User: What chemical problem does a binder face on the DUF222 domain-containing protein from Blastococcus litoris?

Reply: The site mixes nonpolar side chains with charged groups and exposed backbone, spread over helices and loops. A binder has to cover the greasy parts without stranding polar groups away from water. All structures and binding effects here are computed, not measured.

User: The target sequence is MTVTSVDVGPPEPEFLPAGVTARDTRLGELLPVSSRTDAELAVELQRIEQAEGQLAAYKLEVVAELADRRPDTHDRQIGEPGAASPDWLPGPGREPAAGVSEFFADELAIILGCSRTAATKLADCALLLRDRLPATWAALADGEVDWPRARAL

The starting design, a 93-residue minibinder, is SERLKEKIKYLEKKKKESPKKFKRINKAIEASIKEVKEALKESGGKDPELKKMLKLLESLKKAADKSEKKDKFLIKILEKEIEEMEEEEKKNQ

A model of the two together, with the target as the first chain:
């Protein structure tokens, strides 16, 4: 008897009968492509791009919220144990966002597996759209604009 | 056929809604560009944050124009397929 487990929690090992698959269902199994026409596939590709745009807008919200939770109020207080030297300065053009910890870009880079420079640009974009350009962010949030990617355009 | 009827419905919705969506999107981006340009003028044209905002907004304006062109192209693909399906149904009468 073949059983697919969908309710499995992460904390315990699972023992499955022979022939049972314990993987998540792939999108192509729910949304098969082979029976669609060329036009239907073109529509689906645009729907995929719209969903990617919606996720990109949501990703910026997540980044901005994380930035809010990393305030610079706990950075570099002179005289505290573990405080950094008072002589530090950011490099030219690499200043942290106002009120955000200087270490946030390093943390974000680790979370996303990207360069510190890419993390800094992502954080800047997130905070600018949320704080300074909210009408523009709202126009993008439904994914109708194909946002520039770092290298694809 | 029911598949043909669904495609015609989708095409008509797309043709009606796409211009409205991009008019709204472009209005929001252009309003933001105007505000940033006015703020740059008041600051003497050298505020680096306002320059970053303007560069981002101009990139988004280009992306919106490209996305509108992609909608127009999809509409043409759908029109062609619907014509072919309608022609095929005539042959089978």
């Amino acid at each position: 008897m073949t059983v697919t487990s969908v309710d499995v929690g992460p904390p315990e090992p699972e023992f499955l009968p022979a022939g049972v698959t314990a993987r998540d269902t792939r999108l192509g199994e729910l949304l098969p492509v082979s029976s669609r026409t060329d036009a239907e596939l073109a529509v689906e590709l645009q729907r995929i791009e719209q969903a990617e745009g919606q996720l990109a807008a949501y990703k910026l919200e997540v980044v901005a919220e994380l930035a809010d939770r990393r305030p610079d109020t706990h950075d570099r207080q002179i005289g505290e144990p573990g405080a950094a030297s008072p002589d530090w300065l950011p490099g030219p053009g690499r200043e942290p966002a106002a009120g955000v910890s200087e270490f946030f870009a390093d943390e974000l880079a680790i979370i996303l597996g990207c360069s510190r420079t890419a993390a800094t640009k992502l954080a800047d974009c997130a905070l600018l759209l949320r704080d300074r350009l909210p009408a523009t962010w709202a126009a993008l949030a439904d994914g109708e604009v194909d946002w520039p990617r770092a290298r694809a355009l | 056929s029911e598949r043909l009827k669904e495609k015609i419905k989708y095409l008509e919705k797309k043709k009606k809604e796409s211009p409205k969506k991009f008019k709204r999107i472009n209005k929001a981006i252009e309003a933001s560009i105007k505000e940033v340009k006015e703020a740059l003028k008041e600051s003497g044209g050298k505020d680096p944050e306002l320059k970053k905002m303007l560069k981002l907004l101009e990139s988004l304006k280009k992306a919106a124009d490209k996305s509108e062109k992609k909608d127009k192209f999809l509409i043409k693909i759908l029109e062609k397929e619907i014509e072919e399906m309608e022609e095929e149904e005539k042959k089978n009468q």

Binder L74, in helix 2, lies against target A42, V43 and Q46. Predicted gain, loss or no change from L74V?

Reply: Gain, so this becomes the working design. V74 touches only Q46. Binder K14 and D71 now hydrogen-bond to that glutamine in place of the K70 backbone, and binder E81 bonds to the backbone of target A39. The smaller side chain may let its polar neighbours settle closer.

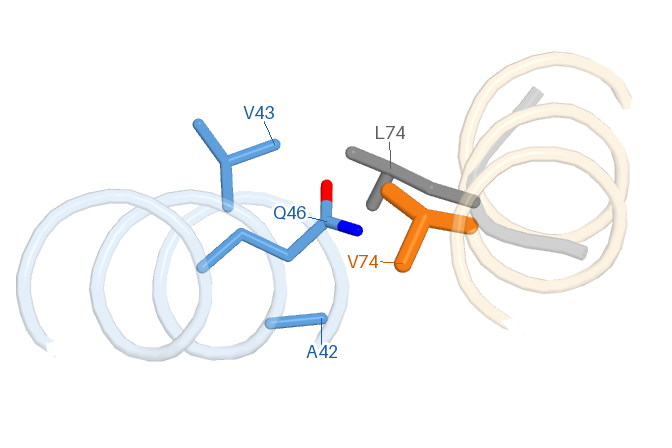
Binder L74V near target A42, V43 and Q46, with the old side chain gray, the new one orange and target residues blue. Here and below, any dashes link polar atoms that lie close in one sampled model; the text follows the consensus of the predictions, so the two can differ.

User: Binder A28, in helix 1, grazes target A135, T136 and A139. Is the A28L variant predicted to strengthen or weaken binding?

Reply: Predicted to weaken it greatly. Leucine rests on A135, but binder S32 and L57 both lose target T136. The gap probably has too little room for the added bulk.

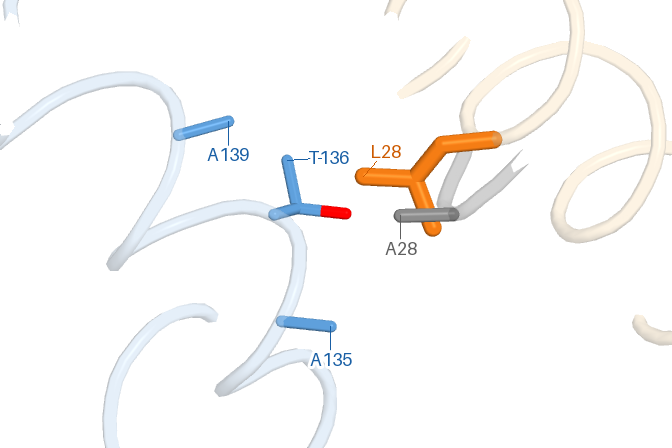
Binder A28L beside target A135, T136 and A139.

User: Binder R24 has no lasting contact with the target. In the model, does R24Y tighten or loosen the complex?

Reply: It loosens the modelled complex considerably. The ring reaches target A139, but binder K21 loses its salt bridge to target E144, and binder A64 leaves target V145. The tyrosine may disturb the fit along this loop while removing a useful positive charge near E144.

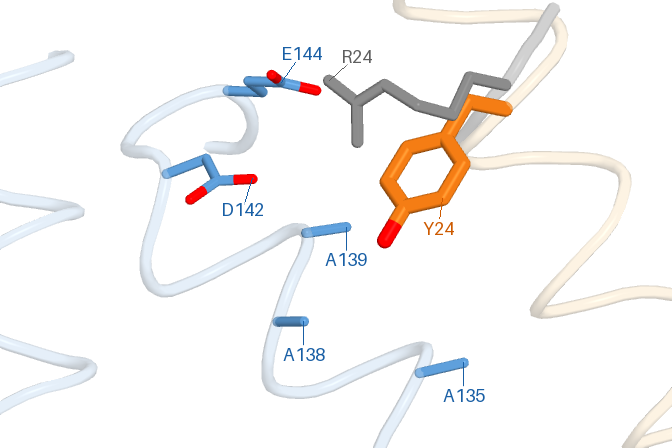
Binder R24Y with target A135, A139, D142 and E144.

User: Binder L56 nestles against target C125 and L129. Predicted gain, loss or no change from L56V?

Reply: Loss. Valine touches target L128 instead, and binder L57 slips off target T136. Leucine's extra length seems necessary to reach C125 and L129.

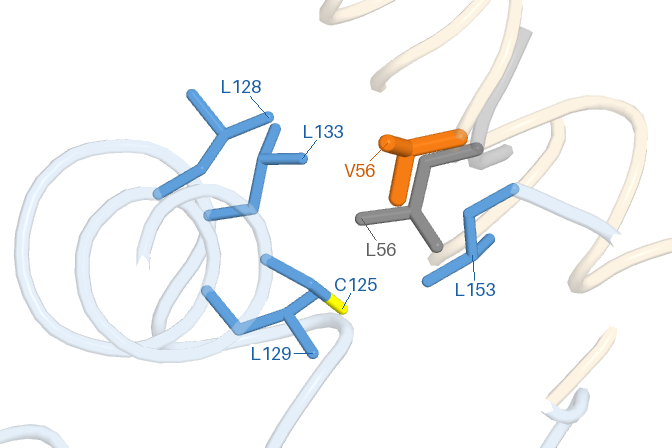
Binder L56V among target C125, L128 and L129.

User: Binder S32 hydrogen-bonds to target T136. Is S32E predicted to strengthen or weaken binding?

Reply: Predicted to strengthen it, and the change joins L74V in the working design. Glutamate keeps that bond, adds bonds to the backbone of target A135 and T136, and lies against L133 and A135. Binder A28 also settles onto A135. These target residues sit at the start of a helix, where free backbone NH groups likely welcome a carboxylate.

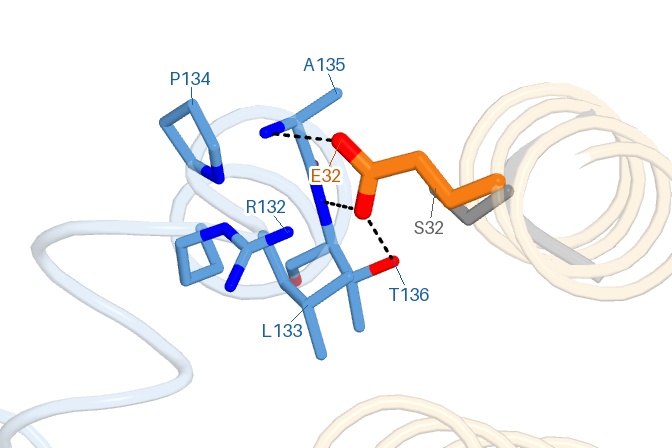
Binder S32E near target L133, A135 and T136.

User: Binder E81 touches and hydrogen-bonds to target T37 and A39, but sits near the like charge of target E40. In the model, does E81Q tighten or loosen the complex?

Reply: It loosens it. Glutamine still touches A39 but loses the hydrogen bonds, and binder R3 lets go of the target S35 backbone. This is another helix start, and the carboxylate's bonds there apparently outweigh any repulsion from E40.

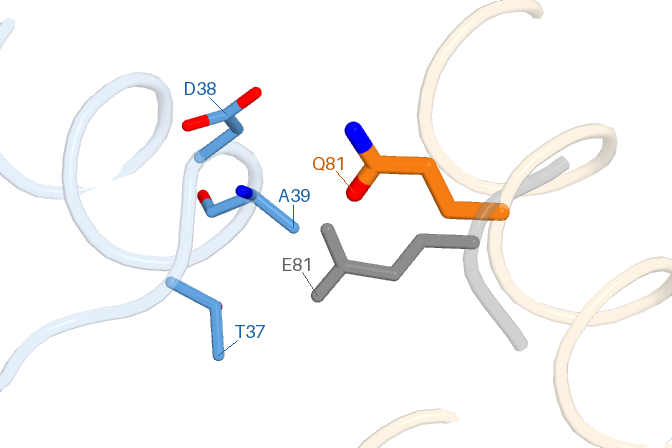
Binder E81Q beside target T37, D38 and A39.

User: Binder I25 sits against target A139 and V145. Predicted gain, loss or no change from I25V?

Reply: A large loss. Valine touches the same residues, while binder R24 replaces K21 in pairing with target E144 and binder R3 loses its bond to target S35. The contacts hardly explain so large a drop, though isoleucine may simply fill this nonpolar space better.

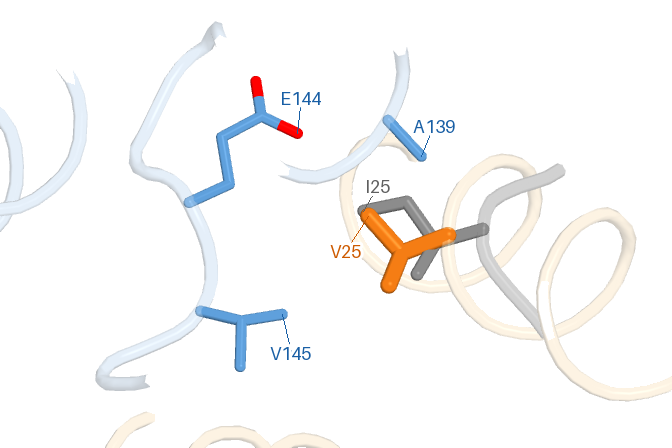
Binder I25V with target A139, E144 and V145.

User: Binder E32 touches target L133 and A135 and hydrogen-bonds to A135 and T136. Is E32D predicted to strengthen or weaken binding?

Reply: Neither; predicted binding stays about the same, and the working design keeps E32. Aspartate gives up A135 but still touches L133 and bonds to T136, backbone included. A carboxylate at this helix start seems to matter more than its exact reach.

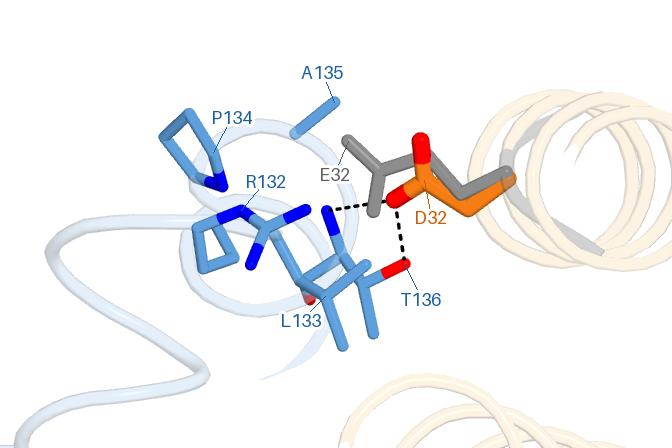
Binder E32D near target L133, A135 and T136.

User: Binder K7 hydrogen-bonds to target T37 and lies along target E40, forming a salt bridge. In the model, does K7L tighten or loosen the complex?

Reply: It loosens it sharply. Leucine touches target A39 and E40 but can make neither polar interaction, and binder D71 and I77 lose target Q46 and A39. Nonpolar contact is probably a poor substitute for an amine beside this acid.

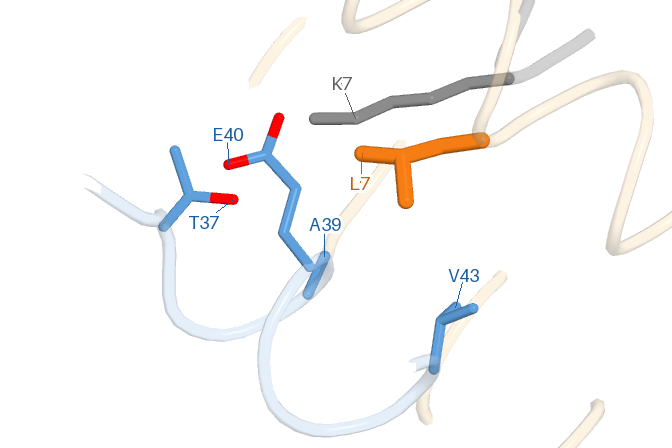
Binder K7L with target T37, A39 and E40.

User: Binder A63 only brushes target V145, D146, W147 and A150. Predicted gain, loss or no change from A63G?

Reply: Loss. Glycine makes a backbone-to-backbone hydrogen bond with target D146, but binder S59 loses its bond to the target A150 backbone. Alanine's methyl may help set the spacing here, or steady helix 2.

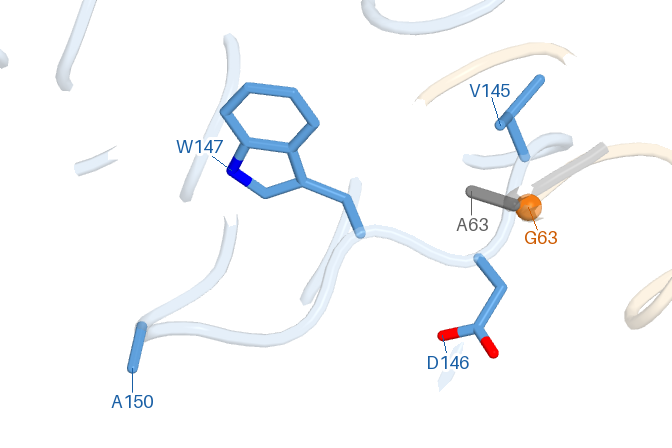
Binder A63G among target V145, D146, W147 and A150.

User: Binder A31 makes no persistent contact with the target. Is A31G predicted to strengthen or weaken binding?

Reply: Predicted to strengthen it, so the working design now carries L74V, S32E and A31G. Glycine makes no steady contact either. The only new feature puts binder K66 near target R149, a like charge, so the contacts do not explain the gain.

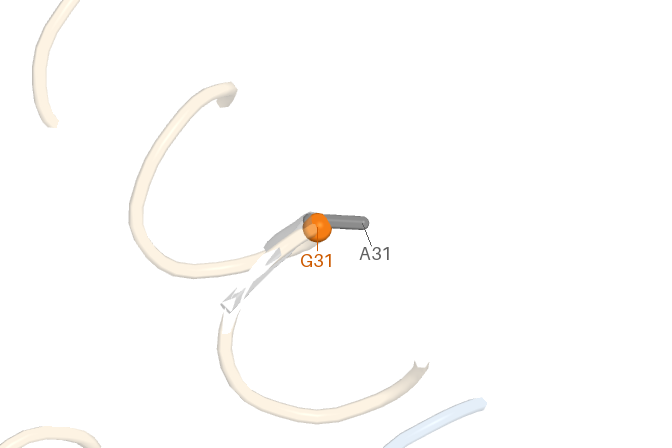
Binder A31G, with no target residue close enough to be drawn.

User: Binder M53 rests on target L128, R132 and L133. In the model, does M53D tighten or loosen the complex?

Reply: It loosens it greatly. Aspartate forms a salt bridge with R132 and still touches L128, but leaves L133, and binder L56 loses target C125. The ion pair probably cannot make up for placing a charge among leucines.

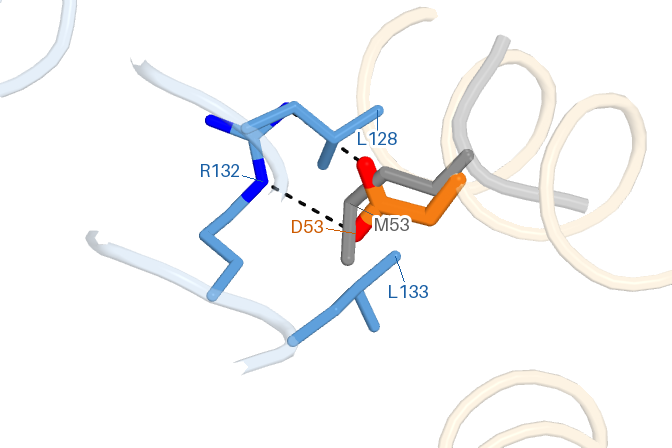
Binder M53D beside target L128, R132 and L133.

User: Back at binder I25, against target A139 and V145: predicted gain, loss or no change from I25R?

Reply: A large loss. Arginine touches target E144 and V145 and bonds to the E144 backbone, but abandons A139. Binder L60 shifts from target L140 to V145, and binder R24 again displaces K21 at E144. Together with the valine result, this suggests that both isoleucine's size and its nonpolar character count.

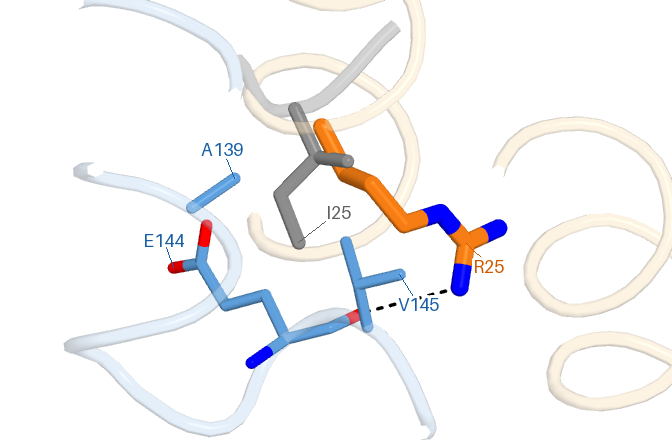
Binder I25R with target A139, E144 and V145.

User: Binder R3 bonds to the backbone of target S35 and forms a salt bridge with target E40. Is R3F predicted to strengthen or weaken binding?

Reply: Predicted to weaken it. Phenylalanine finds no steady partner, and binder K7 loses its bond to target T37. A few contacts appear elsewhere, but this polar edge seems to need a positively charged hydrogen-bond donor.

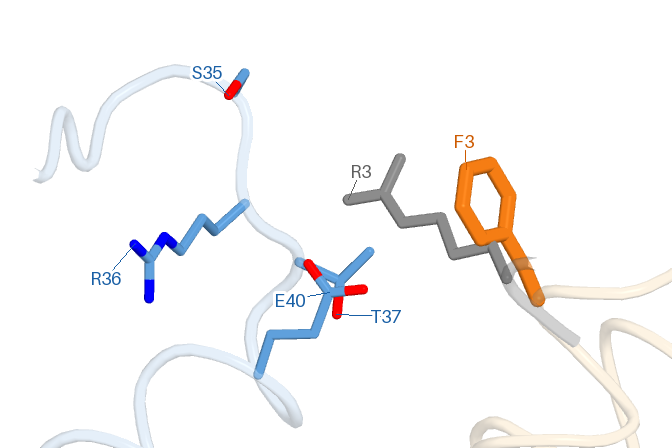
Binder R3F near target S35, R36, T37 and E40.

User: Binder D71 hydrogen-bonds to target Q46. In the model, does D71S tighten or loosen the complex?

Reply: It loosens it substantially. Serine scarcely reaches Q46. In helix 1, binder R3 loses target S35 and E40, K7 loses its bond to target T37, and K14 ends up near the like charge of target R47. The aspartate may help hold this whole side of the interface in position.

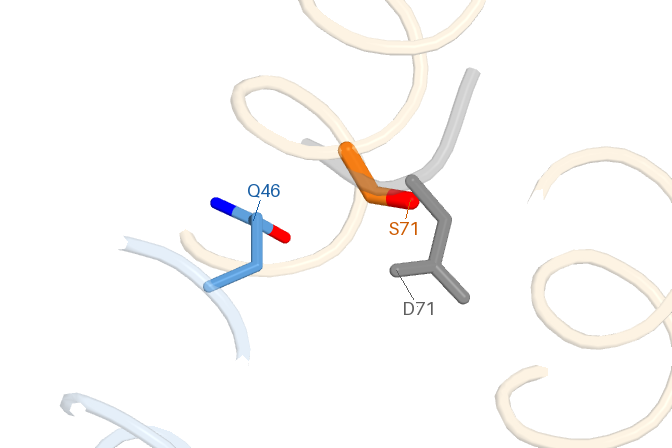
Binder D71S beside target Q46.

User: Back at binder M53, on target L128, R132 and L133: predicted gain, loss or no change from M53R?

Reply: A large loss. Arginine touches the same residues but brings a positive charge next to R132, and the salt bridge from binder E49 to R132 disappears. Since both charges fare badly, methionine's neutral, flexible chain is likely what suits this spot.

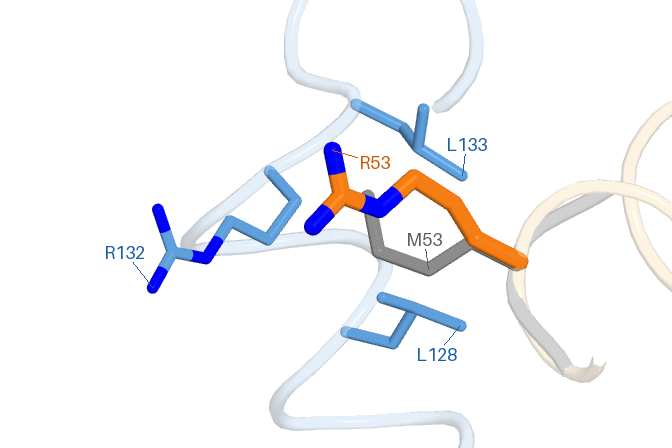
Binder M53R beside target L128, R132 and L133.

User: Which design comes out best overall?

Reply: The one carrying L74V, S32E and A31G, which is predicted to bind far better than the start.

Its sequence is SERLKEKIKYLEKKKKESPKKFKRINKAIEGEIKEVKEALKESGGKDPELKKMLKLLESLKKAADKSEKKDKFVIKILEKEIEEMEEEEKKNQ

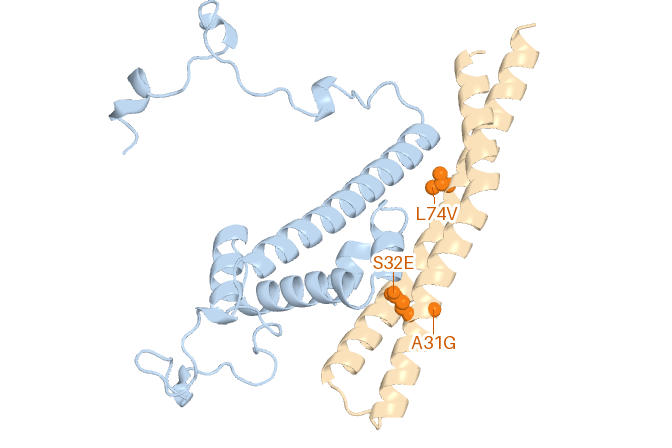
The whole final complex, with the target pale blue, the binder pale orange and the side chains that differ from the start as orange spheres.

User: What does this target want from a binder?

Reply: The predictions favor a well-fitted nonpolar core. Binder M53 covers target L128 and L133, L56 reaches target C125 and L129, and I25 fills the space by target A139 and V145. Binder L57 and L60 extend that surface, though neither is varied here.

Around the core, they favor carboxylates at the target's helix starts: glutamate or aspartate at binder position 32 for T136, and glutamate at 81 for T37 and A39. Binder R3 and K7 supply positive charge for target E40, while D71 bonds to target Q46, with valine preferred to leucine at nearby position 74. Alanine suits 28 and 63, and glycine is favored at 31 for reasons that remain unclear.

They weigh against shortening or charging the core side chains, adding leucine at 28 or tyrosine at 24, and trading polar anchors for greasy residues. A new contact, even a salt bridge, is no assurance of better predicted binding when the surrounding fit suffers.